Client: The target is a YokE-like PH domain-containing protein from Methanimicrococcus, and the binder is an antibody Fv with a heavy chain (HC) and a light chain (LC). Each chain is numbered sequentially.

Target sequence: MEDILIDVRKKLSEKGFIQNDLLTWGMKREASISLNRENVFFGIKDGEFMILPFTDFNTVLYDQVKYYKKGEVEIKFLSFFGTFKITFKNGSKKKSTKYGLLAGREDIKEIILVFYD

Starting design: VH: DVQLQESGPSLVKPSQTLSLTCSVTGDGKPPEYLSWIRKFPGNRLEYMGYVDILDRKEYNPSLKSRISITRDTSKNQYYLDLNSVTTEDTATYYCANYAFVYWGQGTLVTVSA VL: DIVLTQSPATLSVTPGNSVSLSCRASQSIDDDLHWYQQKSHESPRLLIKAADERVSGIPSRFSGSGSGTDFTLSINSVETEDFGMYFCQQDDDFPLTFGGGTKLEIK

A model of the two together, with the target as the first chain:
Amino acid sequence: MEDILIDVRKKLSEKGFIQNDLLTWGMKREASISLNRENVFFGIKDGEFMILPFTDFNTVLYDQVKYYKKGEVEIKFLSFFGTFKITFKNGSKKKSTKYGLLAGREDIKEIILVFYD
Amino acid sequence: DVQLQESGPSLVKPSQTLSLTCSVTGDGKPPEYLSWIRKFPGNRLEYMGYVDILDRKEYNPSLKSRISITRDTSKNQYYLDLNSVTTEDTATYYCANYAFVYWGQGTLVTVSA
Amino acid sequence: DIVLTQSPATLSVTPGNSVSLSCRASQSIDDDLHWYQQKSHESPRLLIKAADERVSGIPSRFSGSGSGTDFTLSINSVETEDFGMYFCQQDDDFPLTFGGGTKLEIK
């Protein structure tokens, strides 16, 4: 798992999607019977938080990449389940989503530090 | 689909260790998180803790050092050990996977002399 | 620990009528509140996740609302299969906690 992430970090850095080789991935925490998985990479570029969907490590949905500025999302690391919560701010409406982090917990902490610095 | 099944003794004496097994069958993928939850007489539910696929663990502080949750990946089995039980540990024990969508049927464990 | 207080403890209703069940958290938990149904001798069944998101396969007569500390599960036109226990559960902070439950019974 960590070996695969090394290759993906390199590819995404070379393609200009992330900086400082900071990358992790997580799965949206859903109470779902669906076979659809919402896997995402997380990274940082130019002070903006990146969310990049993928279906497996060989099938990255580059056209669905999103970058969020500091005021557009709130990120809270939950120390259990390797989880963090992203709250998206759409005017007066707030919607949060939780992601379980299976690996790269140190990367996500540094991404959050850079994002809020 | 994922199916969960608890197994173990239905009667345990005070001061002994309660040991339960959760067997996971279905899709062939291990659950990302496997949790243990218990339901006391009177319908109070208590979250006990979890183990994830990287062997990371978190336990409810109320159980302190009495609890151990482990797994055997080759058997796709998960284990609960609760040491030094008292009658207050009498409950129905459940294993559940991610987001508590899949629960075992539960197994009643009675702690009595 | 975050305490979830459910009220009423018991709710008697005639089938066809609508009910609301309350869950109050001891601190803000945003929308991290989930609702379960548990019938006698069955495992809990997830109904509503994240305060208001109905799980696939759950009848539309079930709905959830609220955020922060005050949450409501509504059942429009209660059916006979709806009787049983209802629990709220939070996953905003560890340990995860459950409410004390509301028993929905036939009047």
């Amino acid at each position: 798992m960590e070996d695969i992430l090394i290759d993906v970090r390199k590819k995404l850095s070379e393609k200009g999607f992330i900086q400082n080789d900071l990358l992790t991935w997580g799965m949206k925490r859903e109470a779902s019977i669906s076979l659809n998985r919402e896997n995402v990479f997380f990274g940082i570029k130019d002070g903006e938080f990146m969310i990049l969907p993928f279906t497996d490590f060989n099938t990255v949905l580059y056209d669905q990449v999103k970058y969020y500025k500091k005021g557009e999302v709130e990120i809270k690391f939950l120390s259990f389940f390797g989880t963090f919560k992203i709250t998206f701010k759409n005017g007066s409406k707030k919607k949060s989503t939780k992601y379980g982090l299976l690996a790269g917990r140190e990367d996500i902490k540094e991404i959050i530090l850079v994002f809020y610095d | 689909d994922v199916q969960l099944q608890e197994s173990g003794p239905s009667l345990v004496k005070p001061s002994q260790t309660l040991s339960l097994t959760c067997s996971v069958t279905g899709d062939g993928k291990p659950p990302e998180y496997l949790s243990w939850i218990r339901k006391f007489p009177g319908n109070r539910l208590e979250y006990m803790g979890y183990v994830d696929i990287l062997d990371r663990k978190e336990y409810n502080p109320s159980l302190k050092s009495r609890i151990s949750i482990t797994r055997d990946t080759s058997k796709n089995q998960y284990y609960l050990d609760l040491n030094s039980v008292t009658t207050e540990d009498t409950a129905t024990y459940y294993c559940a996977n991610y987001a508590f969508v899949y629960w075992g049927q539960g197994t009643l464990v009675t702690v009595s002399a | 620990d975050i305490v979830l207080t459910q009220s009423p403890a018991t709710l008697s209703v005639t089938p066809g009528n609508s009910v609301s069940l309350s869950c109050r958290a001891s601190q803000s938990i945003d929308d991290d509140l989930h609702w379960y149904q548990q019938k006698s001798h069955e495992s809990p069944r997830l109904l509503i996740k994240a305060a208001d998101e109905r799980v696939s396969g759950i009848p539309s007569r079930f709905s959830g609302s609220g955020s922060g500390t005050d949450f409501t599960l509504s059942i429009n036109s209660v059916e006979t299969e709806d009787f049983g226990m209802y629990f709220c559960q939070q996953d905003d902070d560890f340990p995860l906690t459950f409410g004390g439950g509301t028993k929905l019974e036939i009047k």

How does the starting design sit?

Consultant: One caution first: every structure and every change in binding discussed here is computed, not measured. In the model, LC faces a basic patch. Its Asp30, Asp32 and Asp92 pair with target Lys85, Asp32 and Asp91 with Lys98, Asp91 also with Arg29, and Asp52 and Glu53 with Lys95. HC Tyr33 and Tyr50 pack on target Phe81, and LC Phe94 and Leu96 cover Phe80. HC Val101 rests on Ala31, while the HC Arg56 side chain hydrogen-bonds to the backbone of Leu102.

Client: The first candidate combines HC D52N and L54F with LC D30G and D32N. HC Asp52 and Leu54 only graze target Arg105 and Leu102; the two LC aspartates hold the lysines you describe. Do these edits reduce the binder's predicted affinity?

Consultant: Yes, by a large margin, so the working design stays as it is. The model finds no reliable placement for the variant. Three negative charges disappear opposite a basic surface, which probably hurts, though the four edits cannot be separated.

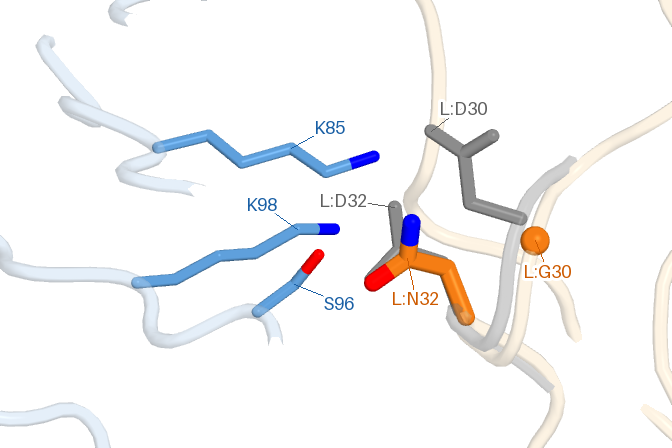
LC D32N and D30G beside target Lys85, Ser96 and Lys98, with old side chains gray, new ones orange and target residues blue. Dashes in these pictures mark polar contacts in a single prediction; the discussion ignores those that don't recur across predictions.

Client: Next, HC S35F alone. Ser35 lightly touches target Phe81. Evaluate its effect on predicted affinity.

Consultant: Predicted affinity decreases, and the edit is not kept. Again no trustworthy pose emerges. Phenylalanine is far larger than serine, so crowding is a plausible cause.

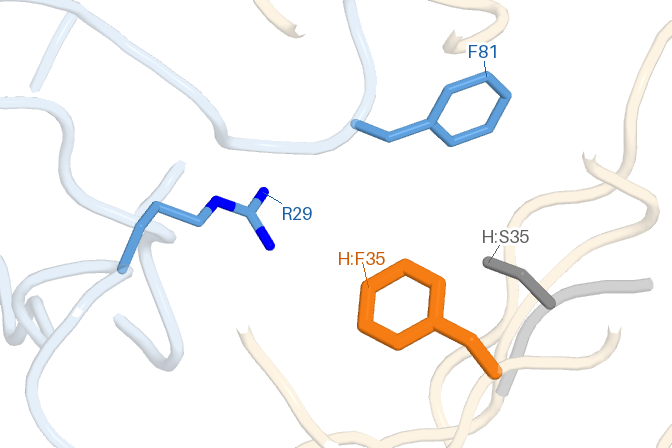
HC S35F near target Arg29 and Phe81.

Client: Now HC Y102I with LC F94S. HC Tyr102 brushes target Ile33, and LC Phe94 packs on Phe80. Is the candidate expected to attach better than before?

Consultant: About as before, so the working design stands. HC Ile102 packs on Ile33, and LC Ser94 still rests against Phe80. HC Ala99 loses Ala31, while HC Tyr33 reaches Leu102, Leu54 reaches Met1, and the backbone of Pro30 bonds to Arg37. Both edited positions keep their target neighbors, which may be why little changes.

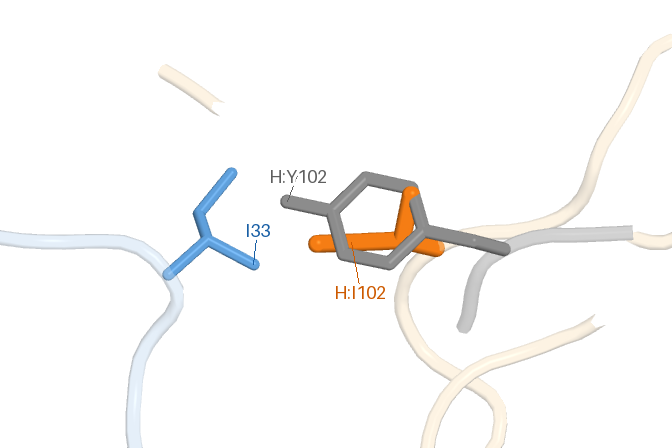
HC Y102I and target Ile33.

Client: HC Y33F comes with LC D91G. The HC Tyr33 side chain hydrogen-bonds to the backbone of target Phe81 and packs on that residue. LC Asp91 pairs with Arg29 and Lys98, and its backbone bonds to Lys98. How would this variant fare against the working design?

Consultant: It is predicted to fare worse and is set aside. HC Phe33 loses the hydrogen bond but packs on Phe81 and Arg29, and HC Glu32 now pairs with Arg29. LC Gly91 keeps only the backbone bond. The missing negative charge at LC 91 may matter, but the pair doesn't isolate it.

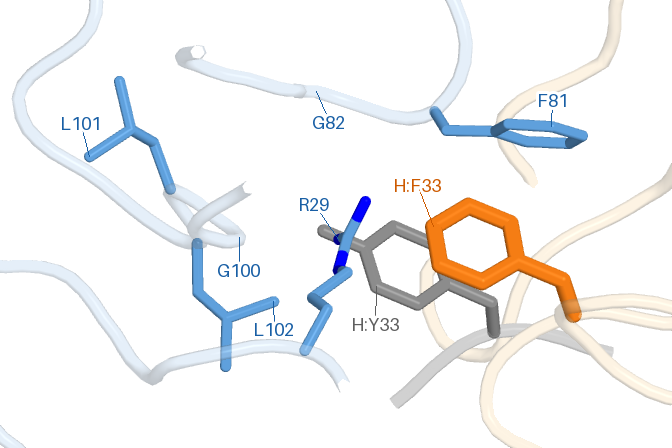
HC Y33F with target Arg29, Phe81, Gly82, Gly100, Leu101 and Leu102.

Client: LC E53P and D91A together: Glu53 pairs with target Lys95, and Asp91 has the contacts just described. Is predicted binding preserved?

Consultant: No, it is greatly reduced, and the working design is unchanged. No dependable pose survives. Two acids facing basic residues are gone, a likely but unseparated cause.

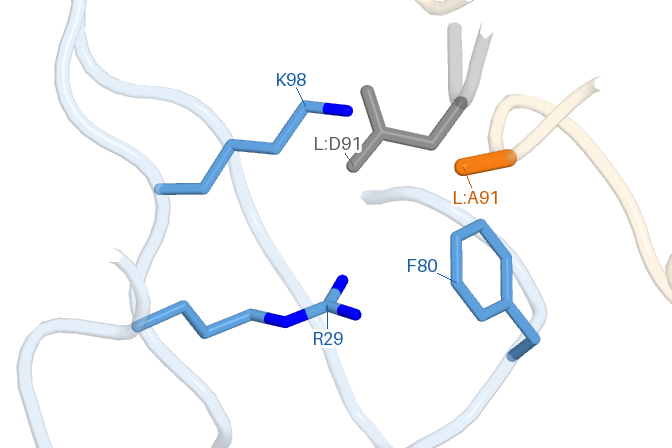
LC D91A with target Arg29, Phe80 and Lys98.

Client: LC S56A is a single edit at a residue with no steady target contact. What is the expected outcome relative to the working design?

Consultant: Likely comparable, so nothing is carried forward. Ala56 has no steady contact either, which fits a position that contributes little directly.

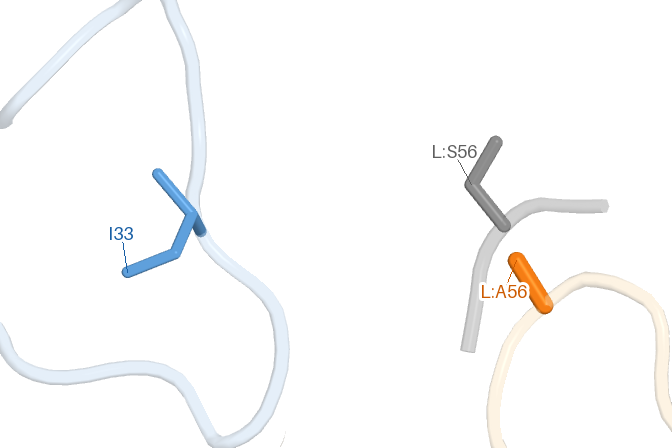
LC S56A, with target Ile33 as the nearest residue drawn.

Client: Then LC D52S and L96Y. Asp52 pairs with target Lys95; Leu96 packs on Phe80 and Phe81. Do they reduce predicted affinity?

Consultant: Yes, strongly, and neither is kept. The model cannot settle on a pose. One edit removes a charge facing a lysine and the other adds a bulkier, more polar side chain; either could be responsible.

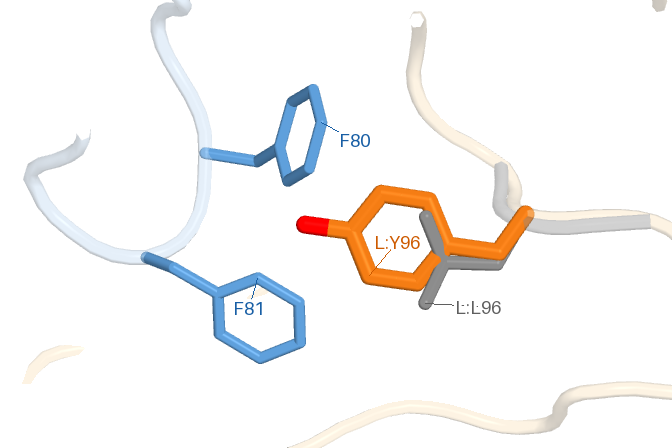
LC L96Y laid onto the earlier design's pose, with target Phe80 and Phe81.

Client: LC L96Y returns, now with HC V101L. HC Val101 packs on target Ala31. Evaluate the effect on predicted affinity.

Consultant: It decreases, and the working design holds. No reliable pose is found. Both replacements are larger, so tight space is a reasonable suspicion, but L96Y has not been tried alone.

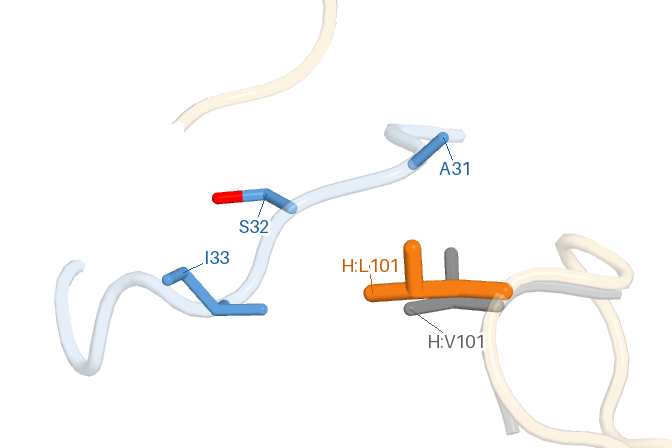
HC V101L laid onto the earlier design's pose, with target Ala31, Ser32 and Ile33.

Client: LC S56L and D91N: Ser56 has no steady contact, while Asp91 still pairs with target Arg29 and Lys98. Would the binder be expected to attach better?

Consultant: No, less well, so both edits are dropped. The pose is again unreliable. Asparagine is close to aspartate in size but uncharged, so lost charge is a likely factor, with S56L a possible contributor.

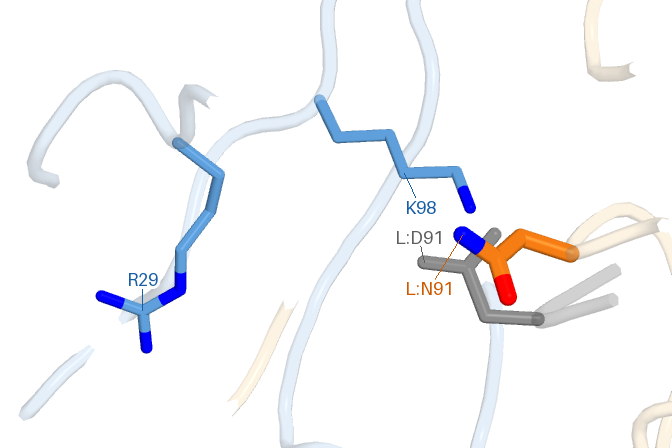
LC D91N near target Arg29 and Lys98.

Client: A four-edit candidate: HC P30F, Y33F and E58V, with LC D92S. HC Pro30 has no steady contact, Tyr33 bonds to and packs on target Phe81, and Glu58 grazes Ser79. LC Asp92 pairs with Lys85. How does it compare with the working design?

Consultant: It is predicted to fare better, and all four edits carry forward. HC Phe30 still lacks a steady contact, Phe33 packs on Arg29 and Phe81, and Val58 grazes Ser79. LC Ser92 only skims Leu78, Phe80 and Lys85. HC Glu32 gains a salt bridge to Arg29, but a hydrogen bond and another salt bridge are lost, so the contacts don't clearly explain the gain.

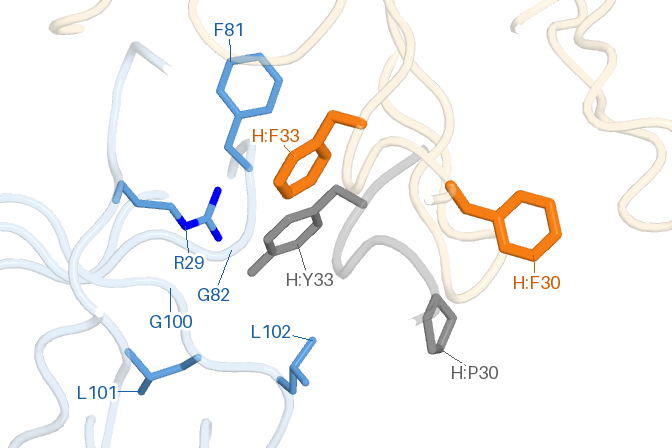
HC Y33F and P30F with target Arg29, Phe81, Gly82, Gly100, Leu101 and Leu102.

Client: On that design, HC Y98D joins LC S92D, D93E and L96F. HC Tyr98 packs on target Arg29 and Phe81. LC Ser92 has its light contacts, Asp93 grazes Phe80, and Leu96 packs on Phe80 and Phe81. Is predicted binding preserved?

Consultant: No, it is reduced, and the working design remains. The pose shifts. HC Asp98 and LC Glu93 have no steady contact, and LC Phe96 keeps only Phe80. LC Asp92 regains Lys85, LC Leu46 reaches Ala31, LC Glu53 packs on Lys95 and HC Leu54 packs on Leu102. Those gains apparently don't offset the lost packing.

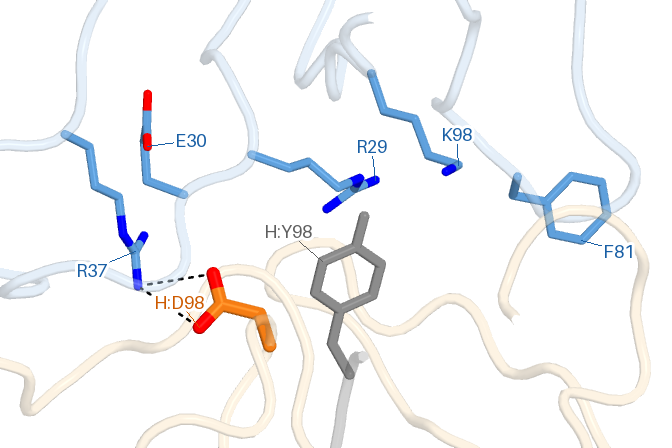
HC Y98D with target Arg29, Glu30, Arg37, Phe81 and Lys98.

Client: HC Y98Q with LC D91Y. HC Tyr98 packs as before, and LC Asp91 now pairs with target Lys98 only. What is the expected outcome?

Consultant: Likely impaired relative to the working design, so neither edit is kept. HC Gln98 merely brushes Arg37, and LC Tyr91 packs on Lys98. The HC Arg56 side chain bonds to the Leu102 backbone. Swapping an acid for a neutral ring beside a lysine may be costly, though HC 98 changes too.

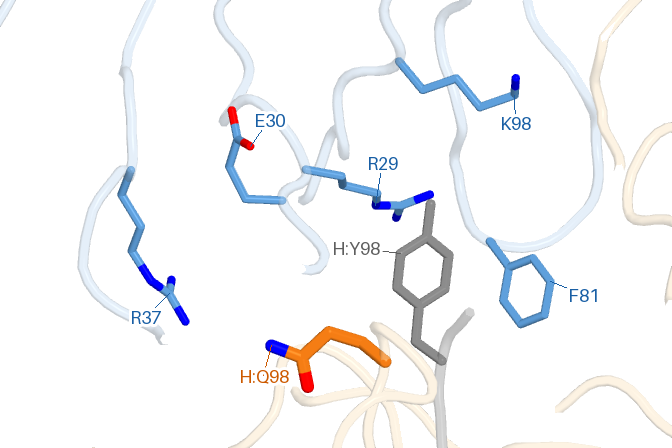
HC Y98Q with target Arg29, Glu30, Arg37, Phe81 and Lys98.

Client: HC K29R and Y98E: Lys29 has no steady contact, and Tyr98 still packs on target Arg29 and Phe81. Do they reduce predicted affinity?

Consultant: No, they raise it, and both join the working design. HC Glu98 forms a salt bridge with target Arg37, a sensible pairing of opposite charges, while HC Arg29 grazes Leu35 and Arg37. The pose shifts: HC Leu54 and Arg56 engage Leu102, and LC Asp31 pairs with Lys85, but HC Phe33 leaves target Arg29 and LC Leu96 leaves Phe80. Credit belongs to the pair.

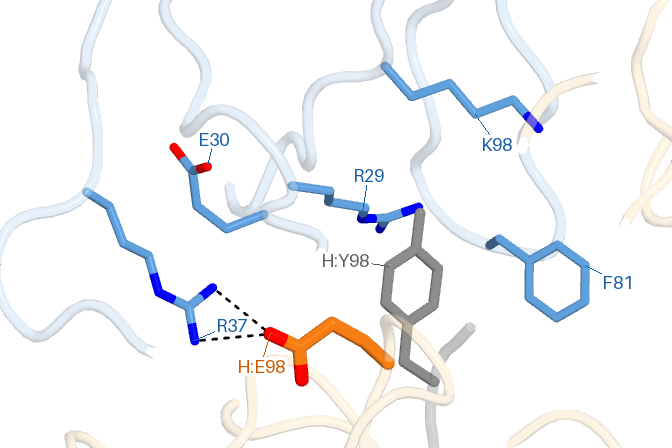
HC Y98E with target Arg29, Glu30, Arg37, Phe81 and Lys98.

Client: LC A50L alone. Ala50 lightly touches target Ser96. Evaluate the effect on predicted affinity.

Consultant: Affinity is predicted to increase, and the edit is kept. Leu50 packs on Ser96; its larger side chain probably covers more surface. Here the gain belongs to one edit.

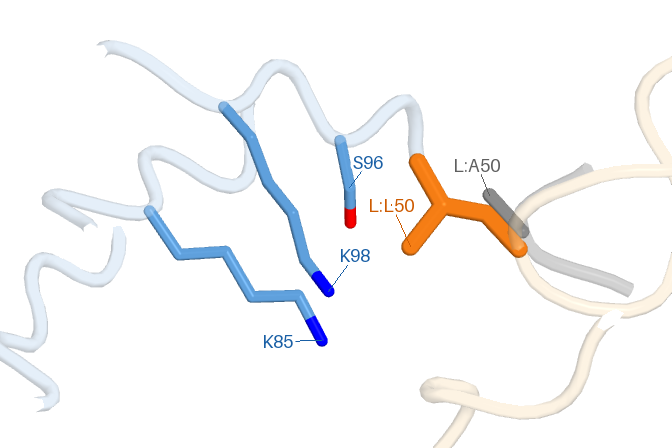
LC A50L with target Lys85, Ser96 and Lys98.

Client: HC Y50N with LC D93E. The HC Tyr50 side chain bonds to the backbone of target Phe80 and packs on Phe80 and Phe81; LC Asp93 grazes Phe80. Is better attachment expected?

Consultant: Yes, better, and both edits are retained. HC Asn50 loses the hydrogen bond but packs on Phe81, while LC Glu93 still grazes Phe80. HC Val58 now packs on Phe81 and LC Leu96 on Phe80. The smaller asparagine may leave room for these neighbors, though the pair is not separated.

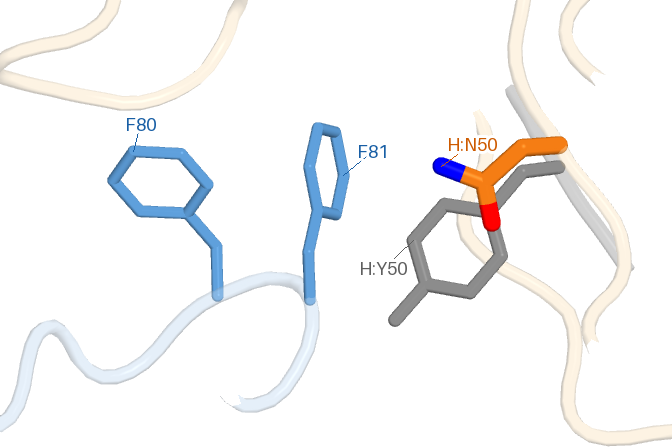
HC Y50N with target Phe80 and Phe81.

Client: LC A51D and D52N, both at residues without steady target contact in this design. How would the variant fare?

Consultant: About equally, by prediction, so the working design stays put. Neither new residue gains a steady contact, which fits the flat result, although LC Leu50 also packs on target Lys98.

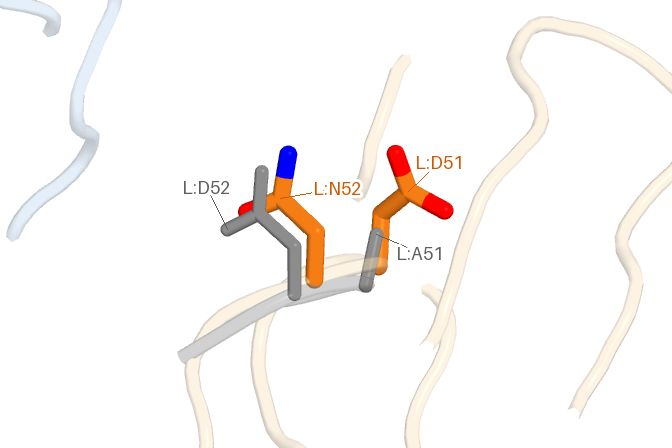
LC D52N and A51D, with no target residue close enough to be drawn.

Client: Which design stands best overall, and what does this target want?

Consultant: The best is the working design with HC K29R, P30F, Y33F, Y50N, E58V and Y98E, and LC A50L, D92S and D93E. It is predicted to bind far better than the start.

Best design, HC and LC: VH: DVQLQESGPSLVKPSQTLSLTCSVTGDGRFPEFLSWIRKFPGNRLEYMGNVDILDRKVYNPSLKSRISITRDTSKNQYYLDLNSVTTEDTATYYCANEAFVYWGQGTLVTVSA VL: DIVLTQSPATLSVTPGNSVSLSCRASQSIDDDLHWYQQKSHESPRLLIKLADERVSGIPSRFSGSGSGTDFTLSINSVETEDFGMYFCQQDSEFPLTFGGGTKLEIK

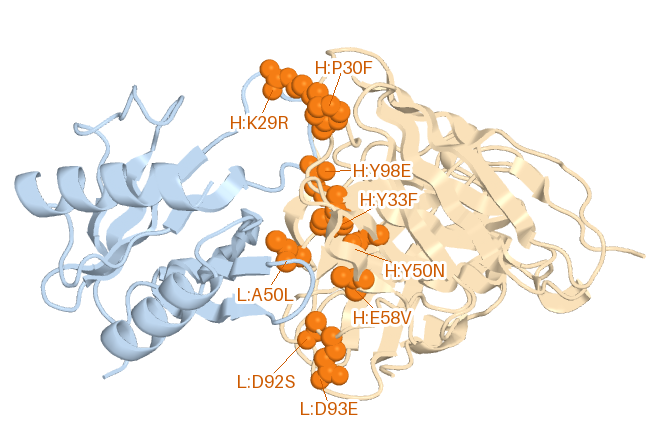
The whole complex, target pale blue and binder pale orange, with side chains that differ from the start as orange spheres.

Consultant: The predictions favor acids on LC facing the target's basic patch: Asp30, Asp31 and Asp32 near Lys85, Ser96 and Lys98, and Asp91 on Lys98. Replacing Asp91 with glycine, alanine, asparagine or tyrosine always accompanies a loss, though never as a lone edit. Not every acid is needed: LC Ser92 sits in the best design, and D52N is tolerated once Asp52 has no contact.

Around target Phe80 and Phe81, they favor hydrophobic LC Phe94 and Leu96 and HC Phe33 and Val58, with compact HC Asn50 alongside. LC Leu50 suits Ser96. HC Ile53 and Leu54 cover Leu102, whose backbone takes a hydrogen bond from the HC Arg56 side chain. HC Val101 fits small Ala31, and HC Tyr102 meets Ile33.

HC Glu98 arrives with a gain, but its salt bridge is not among the best design's steady contacts, so its role stays uncertain. The clearest thing to avoid is bulk at HC Ser35, where phenylalanine alone is predicted to hurt. Larger side chains at LC 96 and HC 101 also look risky, but only in combinations.